User: What chemical problem does this site pose for a binder? The target is a phosphodiester glycosidase domain-containing protein from Bacillota, and the design is a 70-residue minibinder.

Target sequence: MLDTFVRSSAKQTGATEINYALFADETKETAAQTAEQSSAGTDASGTAGSTASSAQTGSQTAAETAGTTGAETKKRSAQTQQAYTDPLSEAYAAEESPAKSADTSASGSETAAPETETVTEPPVEFVNSDTVYQDENIRIAISEYTENDTAVYVADVQLSSAEYLKTAFANDTFGKNVTAKTSEIAAANNAILAVNGDFYGTHNSGYVIRNGILYRETDRANTDYLCIMADGSFFITTGAEYTAQELLDMGTWQCFMFGPRLIENGIINVDDNSEVARAMASNPRTAIGIVDELHYLFVVSDGRTSESDGLSLSQLAEFMQRLGAQTAYNLDGGGSSTMVFNGSLINNPTTSGRSIKERSVSDIVYIGY

Starting binder: SREALEARLRALIAEKAPLMREYYGLRNRYMASDDDEEMSSLSSQMEEVMDKIDPVYLKILATKRQILAL

Predicted complex (target, then binder):
Amino acid sequence: MLDTFVRSSAKQTGATEINYALFADETKETAAQTAEQSSAGTDASGTAGSTASSAQTGSQTAAETAGTTGAETKKRSAQTQQAYTDPLSEAYAAEESPAKSADTSASGSETAAPETETVTEPPVEFVNSDTVYQDENIRIAISEYTENDTAVYVADVQLSSAEYLKTAFANDTFGKNVTAKTSEIAAANNAILAVNGDFYGTHNSGYVIRNGILYRETDRANTDYLCIMADGSFFITTGAEYTAQELLDMGTWQCFMFGPRLIENGIINVDDNSEVARAMASNPRTAIGIVDELHYLFVVSDGRTSESDGLSLSQLAEFMQRLGAQTAYNLDGGGSSTMVFNGSLINNPTTSGRSIKERSVSDIVYIGY
Amino acid sequence: SREALEARLRALIAEKAPLMREYYGLRNRYMASDDDEEMSSLSSQMEEVMDKIDPVYLKILATKRQILAL
């Protein structure tokens, strides 16, 4: 009995692909140029600049033995840097020299920081530990928090390009009820970090864009879509505002259909969904957020165990706001909530709290090549 | 009038609220299920409730546009 749709991902690749040139080292400029030139000058000149795709050629690794015990400290330091004492801010203040700041005459000939001239960064050291991965394009640091009597796992992700923020379907197949474990999909795709995706495979509607390929353009009304753009930005929208083809033409790399939105412009955004928040019990949760340019948070919480109560949507949003998320979005949760790093399960997935095991999912969001 | 449109908007939001609670209640049960047959049934029920939400949502959008045009 075949009561489900199944479509090879290859059948969806016709004329509905993103301009992959948008991922070159100058992706942000190219995307902006393309948007600006939609009327005149067309000249997909952004395309020309993107042929360099230098990010993909920089697969150089330094040393993988570097200790990263500072990963947890760095995660806390990153939070501290954003709100507390940013080392760069302090260095900048020292560069201004005490005398200049004490006086209103900042003019003096004390402007002595020639060091601010274009000093090239040293080569990135390769790191690969239980909690940190780092190479020229990718830095991931895993941290654990306790929030609202719940274990919460955070991957702090920094990328040279959004192209390394990828998705993969279970069994490499776009289809209804096609599922596999997050860990299995991650292993099949050599993912460095992975979380479960949305639940597109249980519904016939809702936009599906994965790795720049449009798979489903049927809108689902009253649904927040998260669009991850080729320039690395997050953009939350609805089908009342854009068609799936328009989103693809705008440079949408990934489009998810779970929601709701949690944070926009640094402000918790569950207010219009207060009835939704009350209707959704505390659960294991999966969310993704952006802190700053190409700087993301992948968040997974446990729940439904004696050790972890689970999070409400409001608690999840508040936590991610404290971490500095400017935009954040809720993905499939409950038994699906799973984080995998370097081939190992990071959290304790469970559907009923009776056993720790993954529930099969339709797709994953992952970091890798 | 603005007052009339705002009252209509409040009424539509109130109409949508219990449907949204039903939808997310079903989604909660889906998130907690290990049973493929149950998950399929819950998915179908979510679609049925969404079919009821859709027309109310569209009326809300239309009413918001009318208010903005004032």
């Amino acid at each position: 009995m075949l009561d489900t749709f199944v479509r090879s991902s290859a059948k969806q690749t016709g004329a509905t692909e993103i301009n992959y040139a948008l991922f070159a080292d100058e992706t942000k400029e190219t995307a902006a140029q393309t948007a600006e030139q939609s009327s005149a000058g067309t000249d997909a000149s952004g395309t020309a600049g993107s042929t360099a795709s230098s990010a993909q050629t920089g697969s150089q690794t330094a040393a993988e033995t570097a200790g990263t015990t500072g990963a947890e400290t760095k995660k806390r330091s990153a939070q501290t840097q954003q709100a507390y004492t940013d080392p760069l801010s302090e260095a900048y203040a020292a560069e201004e020299s005490p005398a200049k700041s004490a006086d209103t005459s900042a003019s003096g000939s004390e402007t002595a920081a020639p060091e601010t001239e274009t000093v090239t960064e040293p080569p990135v050291e390769f790191v690969n530990s239980d909690t940190v991965y780092q190479d020229e394009n990718i830095r991931i640091a895993i941290s654990e928090y306790t929030e609202n009597d719940t274990a919460v796992y955070v991957a702090d992700v920094q990328l040279s390009s959004a192209e390394y923020l990828k998705t993969a379907f279970a069994n490499d197949t776009f289809g209804k009820n096609v599922t596999a474990k997050t860990s299995e999909i991650a292993a099949a795709n050599n993912a460095i970090l992975a979380v479960n995706g949305d639940f597109y495979g249980t519904h016939n509607s809702g936009y599906v864009i994965r790795n720049g390929i449009l798979y489903r353009e049927t809108d689902r009304a009253n649904t927040d879509y998260l669009c991850i753009m080729a320039d690395g930005s997050f953009f939350i929208t609805t089908g009342a505002e854009y068609t799936a083809q328009e989103l693809l033409d705008m440079g949408t790399w990934q489009c998810f259909m779970f929601g709701p939105r949690l944070i926009e412009n640094g402000i918790i955004n569950v207010d219009d969904n207060s009835e939704v928040a009350r209707a959704m019990a505390s659960n294991p949760r999966t969310a993704i957020g952006i802190v700053d340019e190409l700087h993301y948070l992948f968040v997974v919480s446990d729940g439904r165990t004696s050790e972890s109560d689970g999070l409400s949507l409001s608690q999840l949003a508040e936590f991610m706001q404290r971490l500095g998320a400017q935009t954040a979005y809720n993905l499939d949760g409950g038994g699906s909530s799973t984080m995998v790093f370097n081939g190992s399960l990071i959290n304790n997935p469970t559907t009923s709290g009776r056993s720790i095991k993954e529930r099969s999912v339709s797709d994953i969001v992952y970091i890798g090549y | 009038s603005r007052e009339a449109l705002e009252a209509r908007l409040r009424a539509l939001i109130a109409e949508k609220a219990p449907l949204m609670r039903e939808y997310y209640g079903l989604r909660n049960r889906y998130m907690a299920s290990d049973d493929d047959e149950e998950m399929s049934s819950l998915s179908s029920q979510m679609e049925e409730v969404m079919d009821k939400i859709d027309p109310v949502y569209l009326k809300i959008l239309a009413t918001k546009r009318q208010i903005l045009a004032l």

Model: The site is mostly loops, mixing greasy side chains and exposed backbone with charges of both signs. The binder's two helices must cover the target's Phe199, Phe258 and Met280 while accommodating Arg220, Asp332 and Arg359. All structures and binding changes here come from calculation, not measurement. Mutations are always in the binder, and residues numbered above 70 are the target's.

User: What does N28S/M31D do in the first helix?

Model: It is predicted to weaken binding. Ser28 gives up Asn28's contact with Met280 and hydrogen bond to Asn283. Met31 lies against Met280, Asn283, Gly333 and Gly334; aspartate there gains a salt bridge to Arg359 but sits near Asp332, which may repel it.

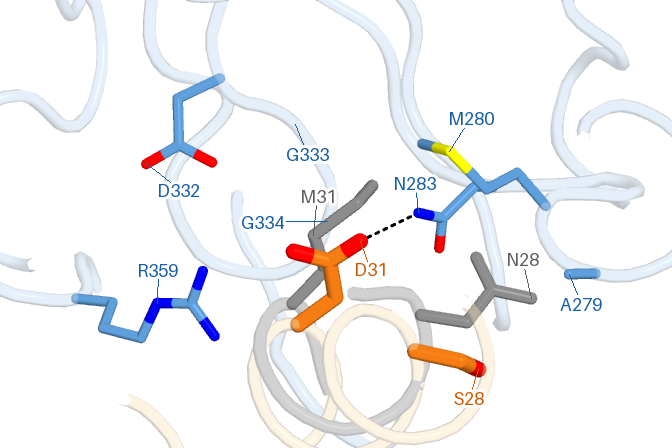
N28S/M31D near Asn283, Asp332 and Arg359, with old side chains gray, new ones orange and target residues blue. The close-ups each come from a single predicted structure, whose polar contacts are dashed; some don't hold up in repeat predictions, and the text doesn't count them.

User: And M31A/E47A, one mutation in each helix?

Model: This variant ranks lower. Ala31 retains only a backbone hydrogen bond to Arg359, while Ala47 loses glutamate's bonds to His203 and Arg220. The binder shifts, and either truncation could be responsible.

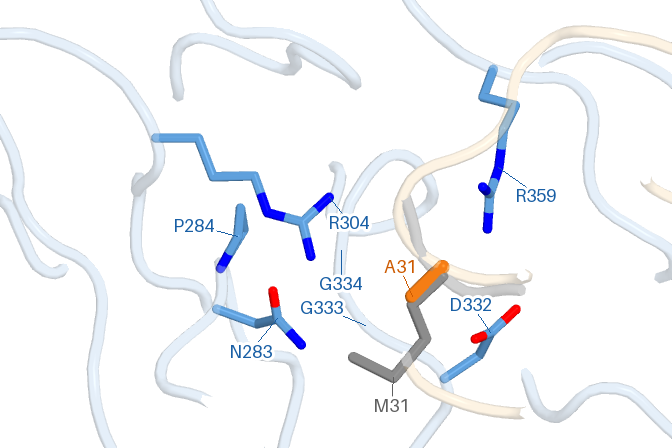
M31A beside Asn283, Gly333, Gly334 and Arg359.

User: How about larger side chains, with M31F/A32M?

Model: The calculation disfavors them. Phe31 reaches Phe258 and Met280, and Met32 meets Arg304, but the binder moves and position 31 loses Gly333, Gly334 and its backbone bond to Gly335. A rigid ring may fit here less easily than flexible methionine.

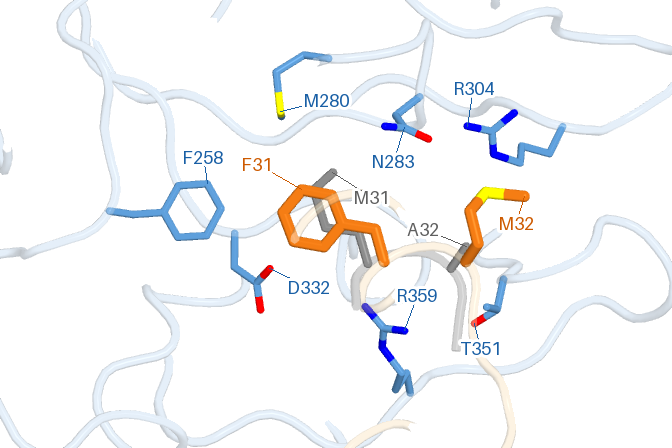
M31F/A32M with Phe258, Met280 and Arg304.

User: What about N28S alone?

Model: It is predicted to bind more weakly. Serine hydrogen-bonds to the backbone of Ala279, which apparently does not repay the loss of Met280 and Asn283. Binder Tyr30 also leaves Phe199.

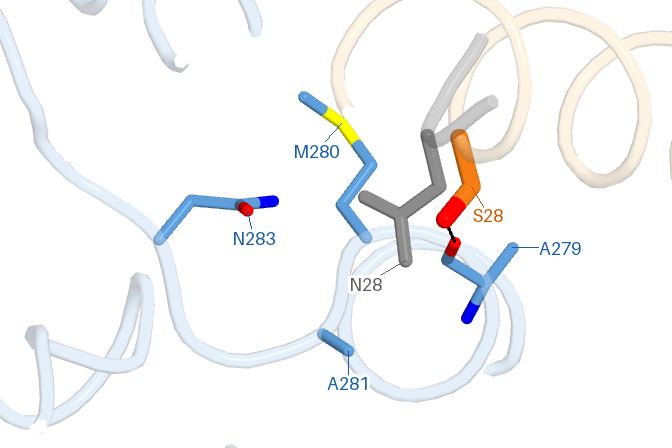
N28S among Ala279, Met280 and Asn283.

User: What happens with S43E in the second helix?

Model: It ranks far lower. Ser43 hydrogen-bonds to the backbone of Thr202, and a longer, charged side chain may not fit so close. The variant has no reliable modelled placement, so that is a guess.

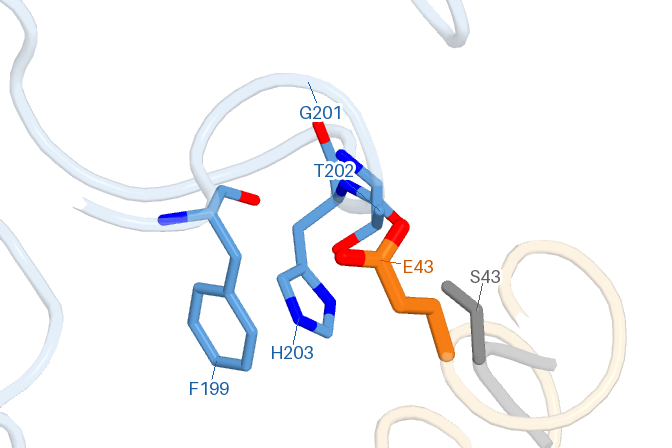
S43E laid onto the earlier design's pose, near Thr202 and His203.

User: How does N28M fare?

Model: Predicted binding is worse. Methionine only grazes Ala279 and cannot reproduce asparagine's hydrogen bond to Asn283. The binder shifts, and its Met31 loses a backbone bond to Arg304.

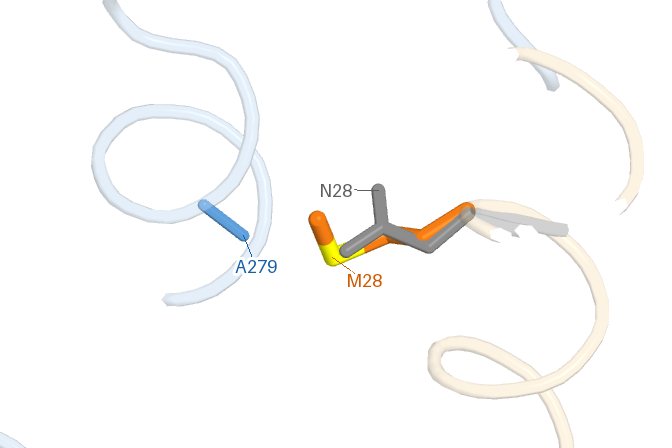
N28M beside Ala279, with the old binder laid onto the new pose.

User: And N28S/M39L?

Model: The pair is disfavored by the calculation. Ser28 again lacks asparagine's contacts, and the shorter, branched Leu39 only brushes Arg359, where methionine rests against it. Since N28S alone also ranks lower, leucine's share is unclear.

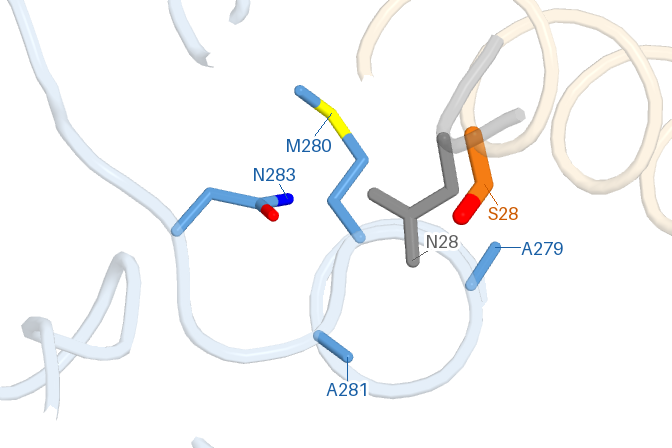
N28S with Ala279, Met280, Ala281 and Asn283.

User: What does Y30R/S43N do?

Model: It is predicted to bind more tightly and becomes the running best. Arg30 keeps tyrosine's contact with Phe199 and adds a salt bridge to Asp332, though it lies near the like-charged Arg359. Asn43 loses serine's bond to Thr202. The new salt bridge is a plausible cause, but neither mutation is tried alone.

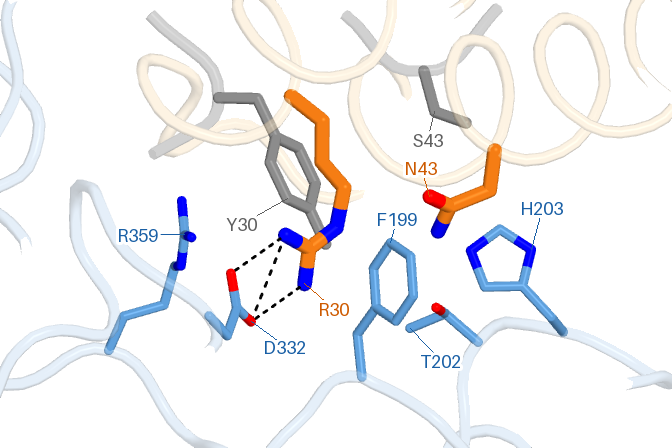
Y30R/S43N near Phe199, Thr202, Asp332 and Arg359.

User: On that background, what about M31D?

Model: It is predicted to bind far worse. The backbone bonds to Gly335 and Arg359 survive, but contact with Asn283 and Gly334 goes, and a carboxylate sits near Asp332. Lost packing and charge repulsion probably both contribute.

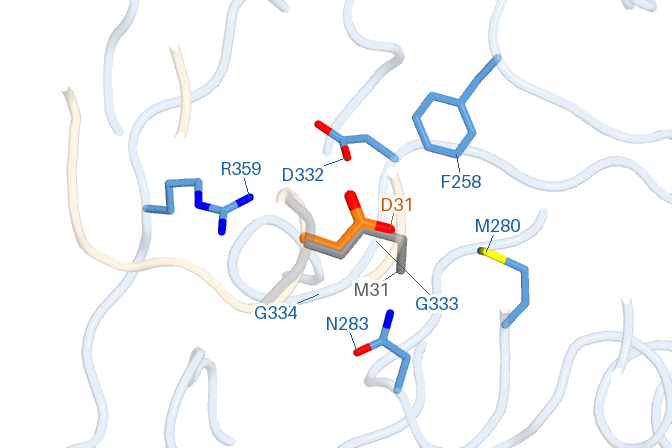
M31D beside Asn283, Asp332, Gly333 and Gly334.

User: How does E47Y compare with the running best?

Model: It ranks lower. Tyrosine lies against His203 and Asn204 but gives up glutamate's hydrogen bond to His203 and salt bridge to Arg220, and the binder shifts. Ring contact seems a poor substitute for those polar bonds.

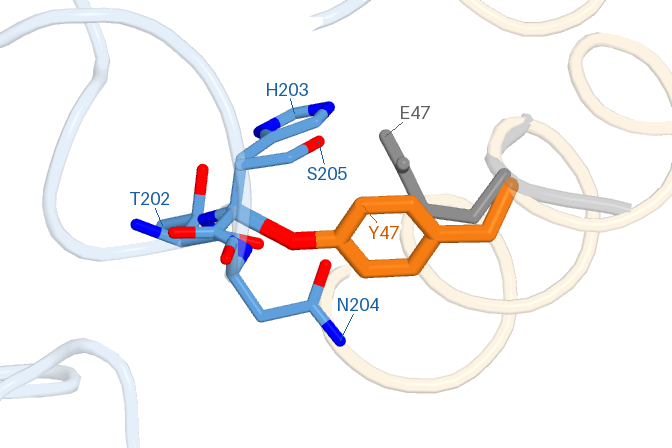
E47Y near His203 and Asn204, with the old binder laid onto the new pose.

User: And M20S/Y57Q?

Model: Predicted binding is about the same, so the running best stays. Ser20 trades methionine's packing against Asn222 for a hydrogen bond, while Gln57 keeps tyrosine's contact with Ala221 but loses Asn222. Gains and losses may cancel as the binder resettles.

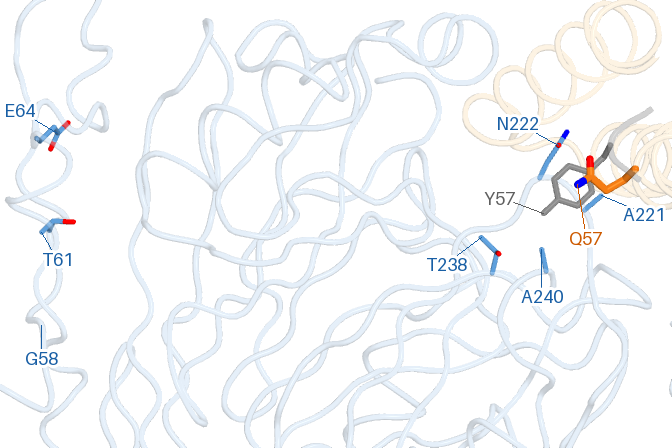
Y57Q with Ala221, Asn222, Thr238 and Ala240.

User: What comes of N28S/M50E?

Model: The calculation favors it, and both mutations carry forward. Ser28 bonds to the backbone of Ala279 in place of asparagine's links to Met280, Ala281 and Asn283. Position 50 moves from touching Ala221 to hydrogen-bonding with His203 and lying along Arg220. Binder Asp51 and Asp54 gain salt bridges to Arg220, while Glu47 loses its own. Because N28S ranks lower on the starting design, this acidic rearrangement is the likelier cause, though M50E is not isolated.

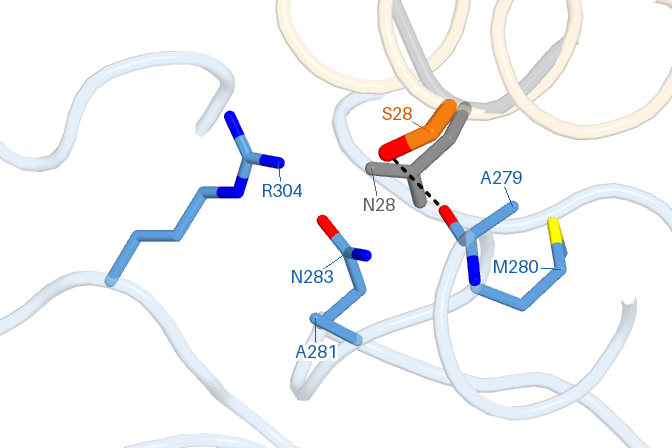
N28S near Ala279, Asn283 and Arg304.

User: What about R21L/R27K?

Model: This variant falls far lower in the ranking. In the running best, Arg21 has no steady partner, while Arg27 touches Phe258 and hydrogen-bonds to the backbone of Phe258 and Gly259. With no dependable structure for the variant, the contacts cannot explain the drop.

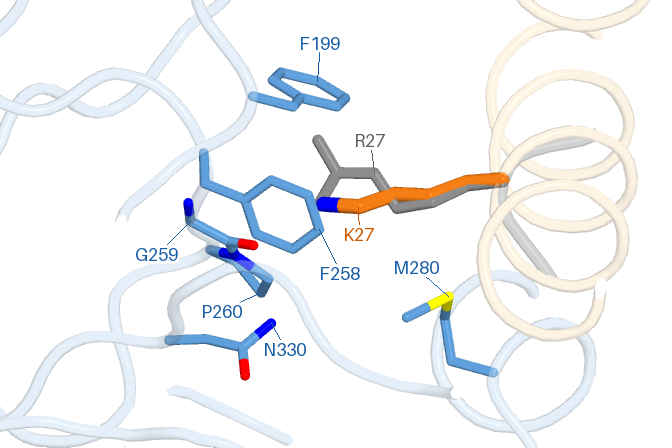
R27K laid onto the earlier design's pose, near Phe258, Gly259 and Met280.

User: And A32M/E50H?

Model: It is predicted to weaken binding greatly. Met32 reaches Arg304, but His50 swaps the bond to His203 for one to Ala221's backbone. The binder shifts and its Asp51 loses Arg220, although Glu47 regains it. Removing an acid beside that arginine may be costly, but A32M could also contribute.

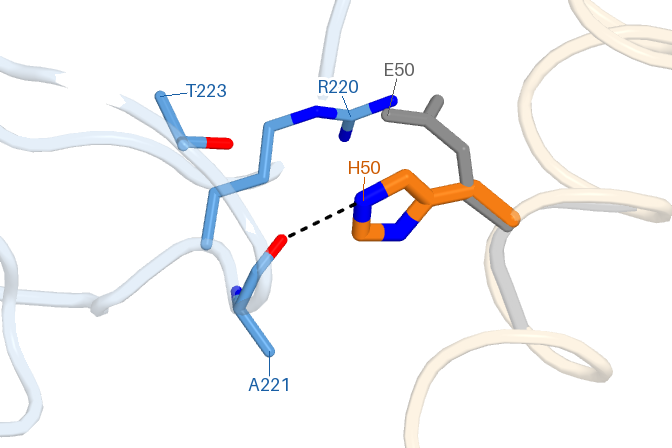
E50H near Arg220 and Ala221, with the old binder laid onto the new pose.

User: How does M31D/L58Y do?

Model: It is strongly disfavored by the calculation. Tyr58 keeps leucine's contact with Ala221 and adds a hydrogen bond to Asp219, while binder Asp54 loses its bonds to the backbone of Ala221 and Asn222. Asp31 again sits near Asp332 and, given its earlier result alone, is the main suspect.

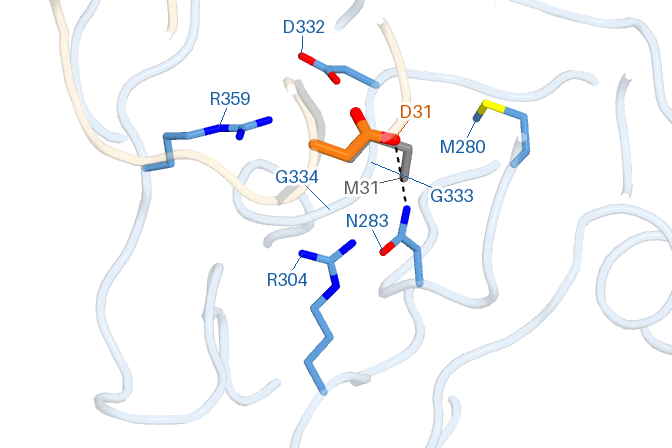
M31D with Asn283, Asp332 and Arg359.

User: What does R27M do?

Model: It is predicted to strengthen binding and becomes the running best. Methionine gives up arginine's hydrogen bonds to the target backbone but nestles among Phe199, Phe258 and Met280. A flexible, nonpolar side chain probably suits this greasy patch better than a charge that must shed water to enter.

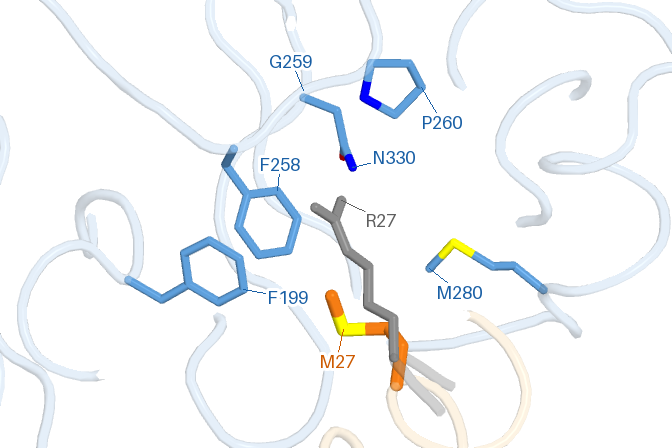
R27M among Phe199, Phe258 and Met280.

User: Which design is best overall, and what does this target want?

Model: The best combines R27M/N28S/Y30R/S43N/M50E and ranks far higher than the start, with a confidently predicted interface.

Final binder: SREALEARLRALIAEKAPLMREYYGLMSRRMASDDDEEMSSLNSQMEEVEDKIDPVYLKILATKRQILAL

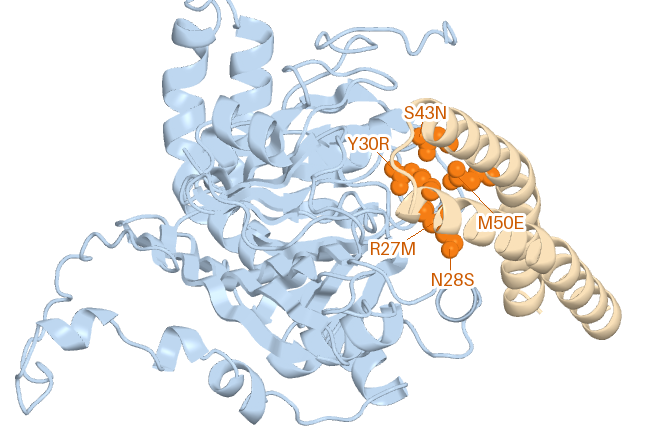
The final complex, with the target pale blue, the binder pale orange and side chains that differ from the start as orange spheres.

The predictions favor a nonpolar center on the first helix: methionine at binder position 27 against the target's Phe199, Phe258 and Met280, and methionine at 31 against Asn283, Gly333 and Gly334, with its backbone bonded to Gly335 and Arg359. Beside them, arginine at 30 covers Phe199 and pairs with Asp332. On the second helix, they favor acids at 47, 50, 51 and 54 around the target's His203 and Arg220. Support for Arg30 and Glu50 comes from paired mutations, and their partners Asn43 and Ser28 have no demonstrated benefit of their own.

The clearest things to avoid are aspartate at 31, close to Asp332, and glutamate at 43, beside Thr202. Tyrosine at 47 and methionine at 28 are also disfavored, as are the tested combinations that place alanine or phenylalanine at 31 or methionine at 32.